Mutating a minibinder against a Eubacteriales transglycosylase

The target was a transglycosylase from Eubacteriales, possibly a single domain of it: MEKKFNEEVYRNGSEVVCDACGSVIKHINVKARIIARQAEGFNVTEQYFACQECGKKYTVMIVDHEMQFLIQKRQQVERQIKLHRQIRSRAQTIQRLVTKIEKIKKQQEERMIMLKEQYKEEIES

The starting binder: GEEIEIEISISSEMSDEEIFESLMKLFLIPKESFEEVKKEFEEIKKNFGEDKSDKEKLEMIIRFMSDKSNVSPKWLRQNNPNILKILLRIFSSQ

Modelled complex:
Amino acid sequence: MEKKFNEEVYRNGSEVVCDACGSVIKHINVKARIIARQAEGFNVTEQYFACQECGKKYTVMIVDHEMQFLIQKRQQVERQIKLHRQIRSRAQTIQRLVTKIEKIKKQQEERMIMLKEQYKEEIES
Amino acid sequence: GEEIEIEISISSEMSDEEIFESLMKLFLIPKESFEEVKKEFEEIKKNFGEDKSDKEKLEMIIRFMSDKSNVSPKWLRQNNPNILKILLRIFSSQ
Repeated sequence: MEKKFNEEVYRNGSEVVCDACGSVIKHINVKARIIARQAEGFNVTEQYFACQECGKKYTVMIVDHEMQFLIQKRQQVERQIKLHRQIRSRAQTIQRLVTKIEKIKKQQEERMIMLKEQYKEEIES
Repeated sequence: GEEIEIEISISSEMSDEEIFESLMKLFLIPKESFEEVKKEFEEIKKNFGEDKSDKEKLEMIIRFMSDKSNVSPKWLRQNNPNILKILLRIFSSQ
């Protein structure tokens, strides 16, 4: 059932192969585009690349307003963890922040799945 | 917006270091963290000798990238098979 991901492609080490047409992809140009707009002028943005031979598109990331907020909040907490480690704060203080990061990561994952489903048609167009 | 035309090139003609830096940009890793992330990646690479299976290496890479970026392990596995293949190649290179 599962595709064998870990076989000859990675063992030969140097090339990405398109899984639609079998071509070697020597250049991967990752682009961003607006696929929708939200309230107050916020954009929903897709980052993607495509096979230059057959055109198959690969979506890398989808970012809306809430995802941007989660990204920024996570970065703030990561900076706090770095500071607290530098000043050797108590392990309990650092653990609370680590738990907060884990919660934010889960929210990011849930949001990404929802955005992919919500904008499926825009992504495939 | 200015965000709609962000191009991040990844090609086989680039060095592995250049490719990894492009991937860090793609996954929204702060530029200030690039040197730290590169050091940690090299440490992981050195510490995984030939006694790890390729699946174990891939899981470590996915966890590493998701811990440093805004892409979850599930999303990374499902949406970016070509990016994962590049990461595995870079991680496995001498």

All structures and binding effects described here were computed, and none was measured.

Round 1. The mutation was E to Y at position 5, in the binder's first strand, where the glutamate had no lasting contact with the target. The predicted effect on binding was unfavorable, and the starting design remained the incumbent. The mutant could not be placed on the target with confidence. No lost contact explained this, though a bulky ring may have fitted poorly along the strand.

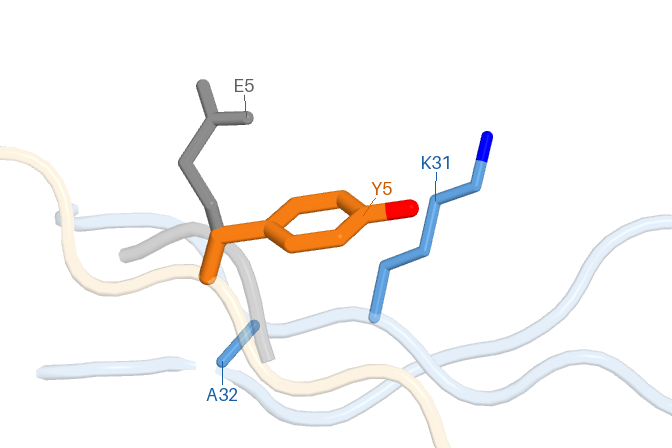
E to Y at binder position 5 near target K31 and A32, with the old side chain gray, the new one orange and target residues blue. Only one of the repeated predictions is pictured each time, with dashes for its possible hydrogen bonds; the description keeps to bonds found in a majority of the models.

Round 2. Next came N to Q at position 70, a loop residue that rested against target I71 and hydrogen-bonded to target Q108. This made for an essentially unchanged binder in the prediction, so it was not kept. Glutamine preserved both interactions, suggesting room for a slightly longer amide. Nearby, binder V71, S72 and W75 picked up contacts with target M112, E109 and I113, respectively, to no clear benefit.

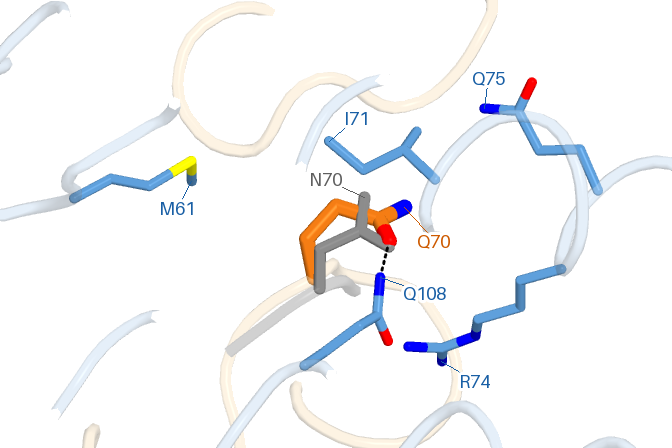
N to Q at binder position 70, with target I71, R74 and Q108.

Round 3. In the binder's fourth helix, N79 hydrogen-bonded to target K116. With N to R at position 79, the modelled association deteriorated sharply, and the mutation was dropped. No reliable binding geometry emerged. Asparagine can accept a hydrogen bond from lysine, whereas arginine cannot and brings a like charge, which probably accounted for the loss.

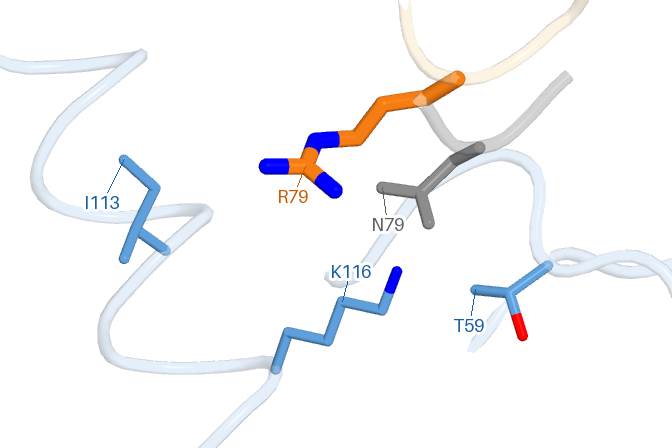
N to R at binder position 79, with target T59, I113 and K116.

Round 4. The mutation was I to Y at position 10, where the first strand's isoleucine lay against target I28. Predicted target engagement fell far below the incumbent's, and isoleucine stayed. The mutant's placement was uncertain. A compact, branched side chain suits a hydrophobic contact between strands, and tyrosine was plausibly too large or too polar at its tip.

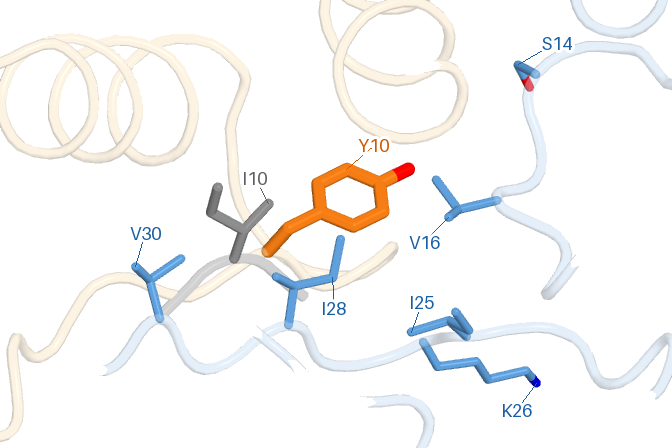
I to Y at binder position 10, with target I25, I28 and V30.

Round 5. Binder S69, in a loop, hydrogen-bonded through its backbone to target R74. S to D at position 69 gave what was expected to be a far poorer binder, and it was discarded. There was no dependable model of the complex. Aspartate beside arginine looks attractive, but the existing bond used the main chain, and a charged side chain may have disturbed the loop shape that presented it.

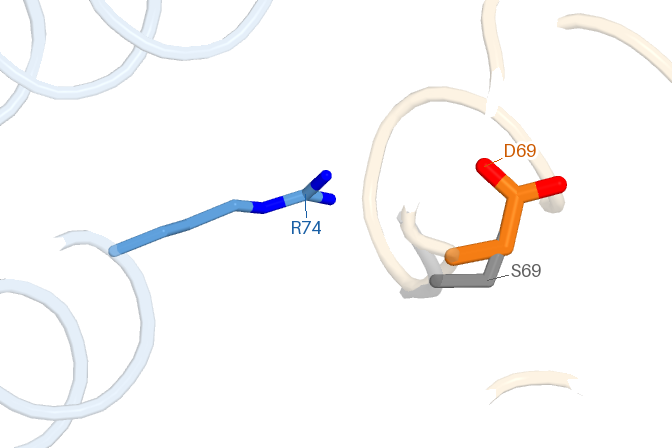
S to D at binder position 69, with target R74.

Round 6. This round tested N to E at position 82, in the fifth helix, where asparagine touched target V16. Computed binding was greatly diminished, so the incumbent stood. The mutant found no convincing position on the target. A likely reason was the cost of pressing a negative charge against a hydrophobic surface.

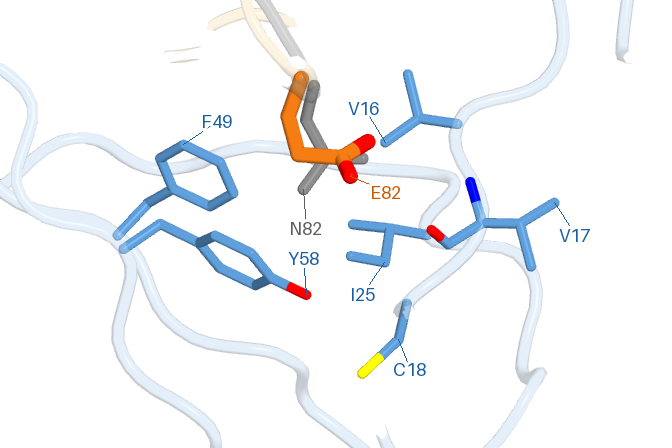
N to E at binder position 82, with target V16, F49 and Y58.

Round 7. The mutation was L to F at position 28, a loop leucine in contact with target M61. Its predicted effect was unfavorable, and it was not carried forward. How the mutant would sit on the target was unresolved. Both residues are hydrophobic, so shape was the likelier problem, with a rigid ring perhaps failing to fit where leucine did.

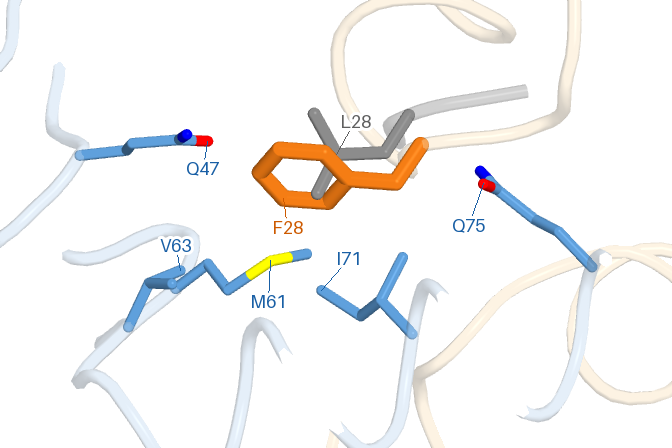
L to F at binder position 28, with target M61, V63 and I71.

Round 8. Binder N82, still resting against target V16, was revisited with N to H at position 82. This made for a far better binder in the prediction, and it became the incumbent. Histidine kept the V16 contact, reached target F49 and Y58, and hydrogen-bonded to the backbone of target V17. A largely neutral ring can nestle among aromatic side chains while donating a hydrogen bond, which would explain why it suited a site that glutamate did not. Elsewhere, binder E2 gained a backbone pairing and side-chain contact with target I34, plus a salt bridge to target R37. Binder W75 lost its packing against target V60, and binder I86 lost touch with target V16.

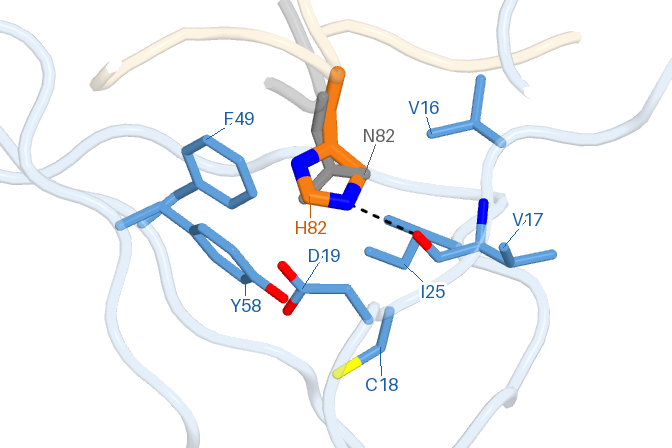
N to H at binder position 82, with target V16, V17, F49 and Y58.

Round 9. In the incumbent, L58 of the third helix leaned on target F5 and Y10. With L to M at position 58, the predicted association seemed to hold, and leucine was retained. Methionine met the same aromatic residues, while binder L88 gained a contact with target N12. This patch apparently accepted either flexible hydrophobic side chain.

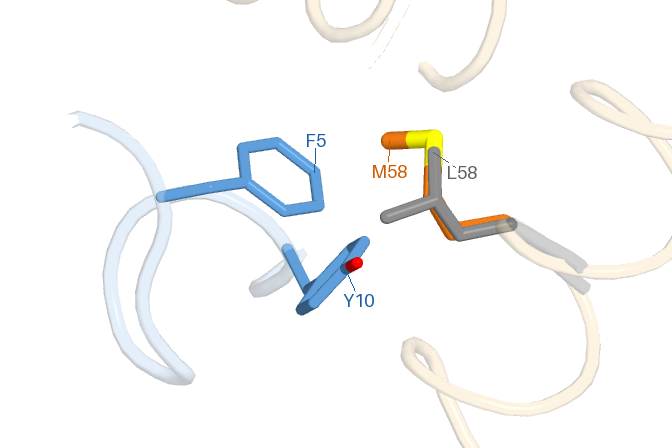
L to M at binder position 58, with target F5 and Y10.

Round 10. The mutation was S to D at position 33, in the second helix, where serine made no persistent target contact. Modelled engagement was comparable to the incumbent's, and the mutation was set aside. Aspartate formed no stable contact either, so its charge presumably had little to act on. Binder E2 lost its packing against target I34.

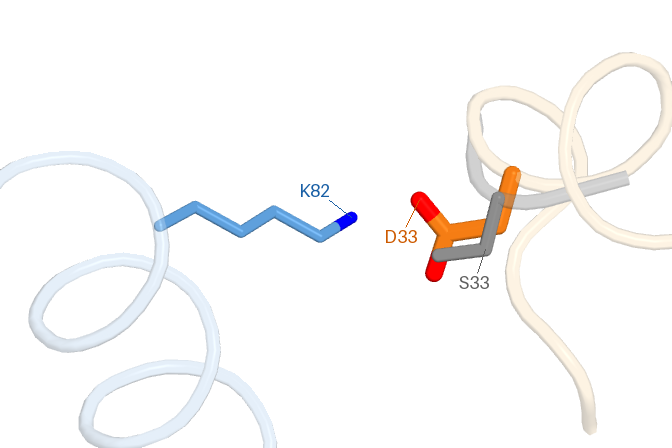
S to D at binder position 33, with target K82.

Round 11. Binder I8, in the first strand, paired backbone to backbone with target V30. I to V at position 8 was predicted to be on par with the incumbent and was not adopted. The pairing survived, probably because it relied on the main chain and valine favors a strand much as isoleucine does.

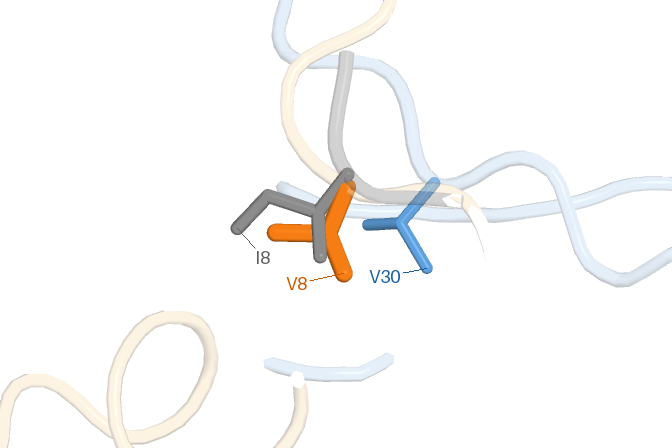
I to V at binder position 8, with target V30.

Round 12. Next was L to I at position 26, in the first helix, where leucine contacted target V30 and V60. Computed binding was enhanced, and this design, still carrying H82, became the incumbent. Isoleucine kept V30, gave up V60, and hydrogen-bonded through its backbone to target Q47. Branching closer to the main chain may have seated the helix a little differently. The binder's N-terminus also rearranged: E2 left target I34 and R37 for target R33 and a hydrogen bond to target Y48, while binder E3 took over the R37 salt bridge. Which shift mattered most was unclear.

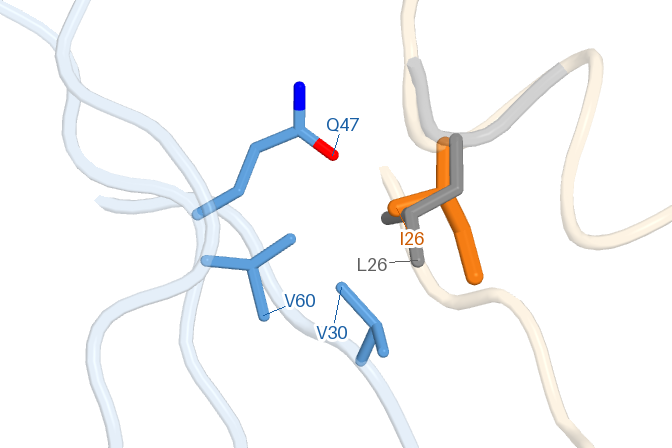
L to I at binder position 26, with target V30, Q47 and V60.

Round 13. The mutation was I to E at position 4, a loop residue lying against target K31. The predicted effect was neutral, and the incumbent stood. Glutamate touched target I34 instead and formed no salt bridge with the lysine. Binder I6 gained a contact with target A32, while binder E5 lost its backbone pairing there, and binder E2 and E3 lost their bonds to target Y48 and R37. This end of the binder seemed able to rearrange at little cost.

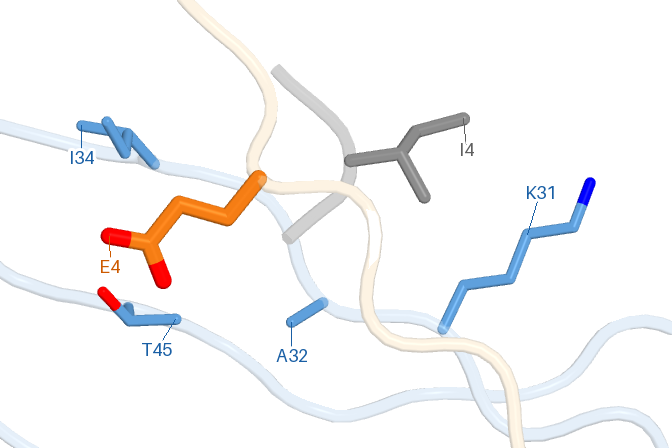
I to E at binder position 4, with target K31, A32 and I34.

Round 14. S to D at position 33 was tried on the newer incumbent, where serine still had no consistent partner. It again made for a binder of about equal predicted strength and was left out. Aspartate only grazed target K82, apparently too little to help. The salt bridge from binder E3 to target R37 and the pairing of binder E5 with target A32 disappeared.

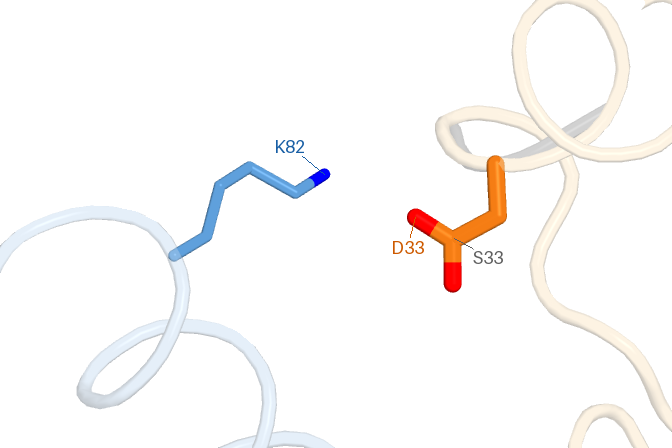
S to D at binder position 33, shown with target K82.

Round 15. Binder S11, in the first strand, touched target H27. With S to D at position 11, the modelled association held steady, and serine stayed. Aspartate kept that contact without adding a bond, suggesting a site tolerant of small polar residues. Binder E2 moved from target R33 and Y48 back to target I34 and R37, while binder E3 traded R37 for Y48.

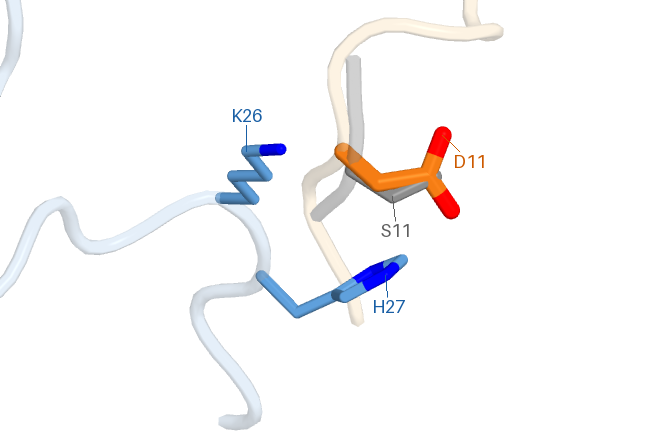
S to D at binder position 11, with target K26 and H27.

Round 16. The mutation was S to I at position 12, a loop residue whose backbone paired with that of target K26. Predicted engagement was similar to the incumbent's, so nothing was carried forward. Isoleucine maintained the pairing and also lay against the lysine. That extra contact, probably quite exposed to solvent, seemed to be worth little.

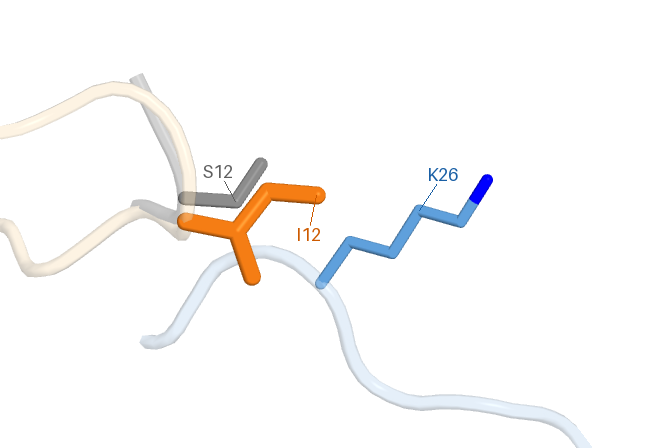
S to I at binder position 12, with target K26.

Round 17. N to Q at position 70 was repeated, with asparagine still touching target I71 and bonded to target Q108. Computed binding was preserved, and asparagine was kept. Glutamine held on to I71 but this time lost the Q108 hydrogen bond, suggesting that the bond was dispensable. Binder W75 gained a contact with target M61, while binder E2, E3 and E5 lost their bonds to target Y48, R37 and A32, respectively.

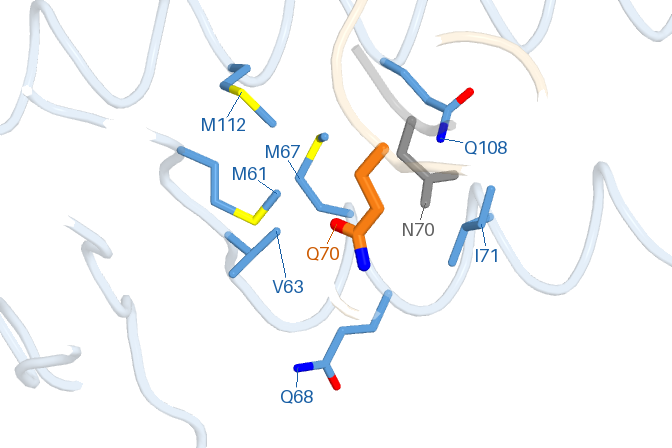
N to Q at binder position 70, with target M61, I71 and Q108.

The best design overall came from round 12 and carried N to H at position 82 and L to I at position 26. It had a confidently modelled interface and was predicted to bind far better than the starting design.

Its sequence: GEEIEIEISISSEMSDEEIFESLMKIFLIPKESFEEVKKEFEEIKKNFGEDKSDKEKLEMIIRFMSDKSNVSPKWLRQNNPHILKILLRIFSSQ

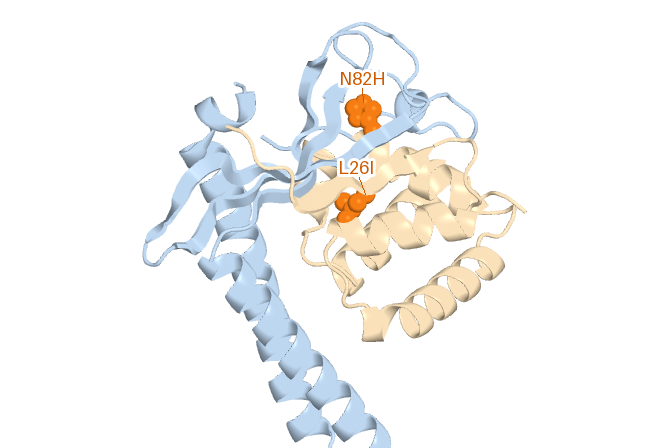
The whole final complex, with the target pale blue, the binder pale orange and the side chains that differ from the start as orange spheres.

For this target, the predictions favored a binder strand running along target K26 to A32, held by backbone hydrogen bonds from binder positions 5, 6, 8, 10 and 12. Compact hydrophobic residues suited the contacts nearby: isoleucine at binder position 10, isoleucine at 26 against target V30, and leucine at 28 against target M61. The largest predicted gain came from histidine at binder position 82, which combined a ring against target V16, F49 and Y58 with a hydrogen bond to the V17 backbone.

The models also favored keeping binder S69, with its backbone bond to target R74, and N79 as a neutral partner for target K116. Binder position 58 took leucine or methionine, and 70 took either amide. Binder W75 lay against a broad surface including target V60, I62 and M112, and binder E32, E36 and D67 formed salt bridges with target R79, K82 and K105, though none of these binder residues was mutated to test its importance.

The predictions argued against the aromatic rings tried at binder positions 5, 10 and 28, against acids at 69 and 82, and against arginine at 79. Acids added at binder positions 4, 11 and 33 brought no computed gain, even with basic target residues nearby.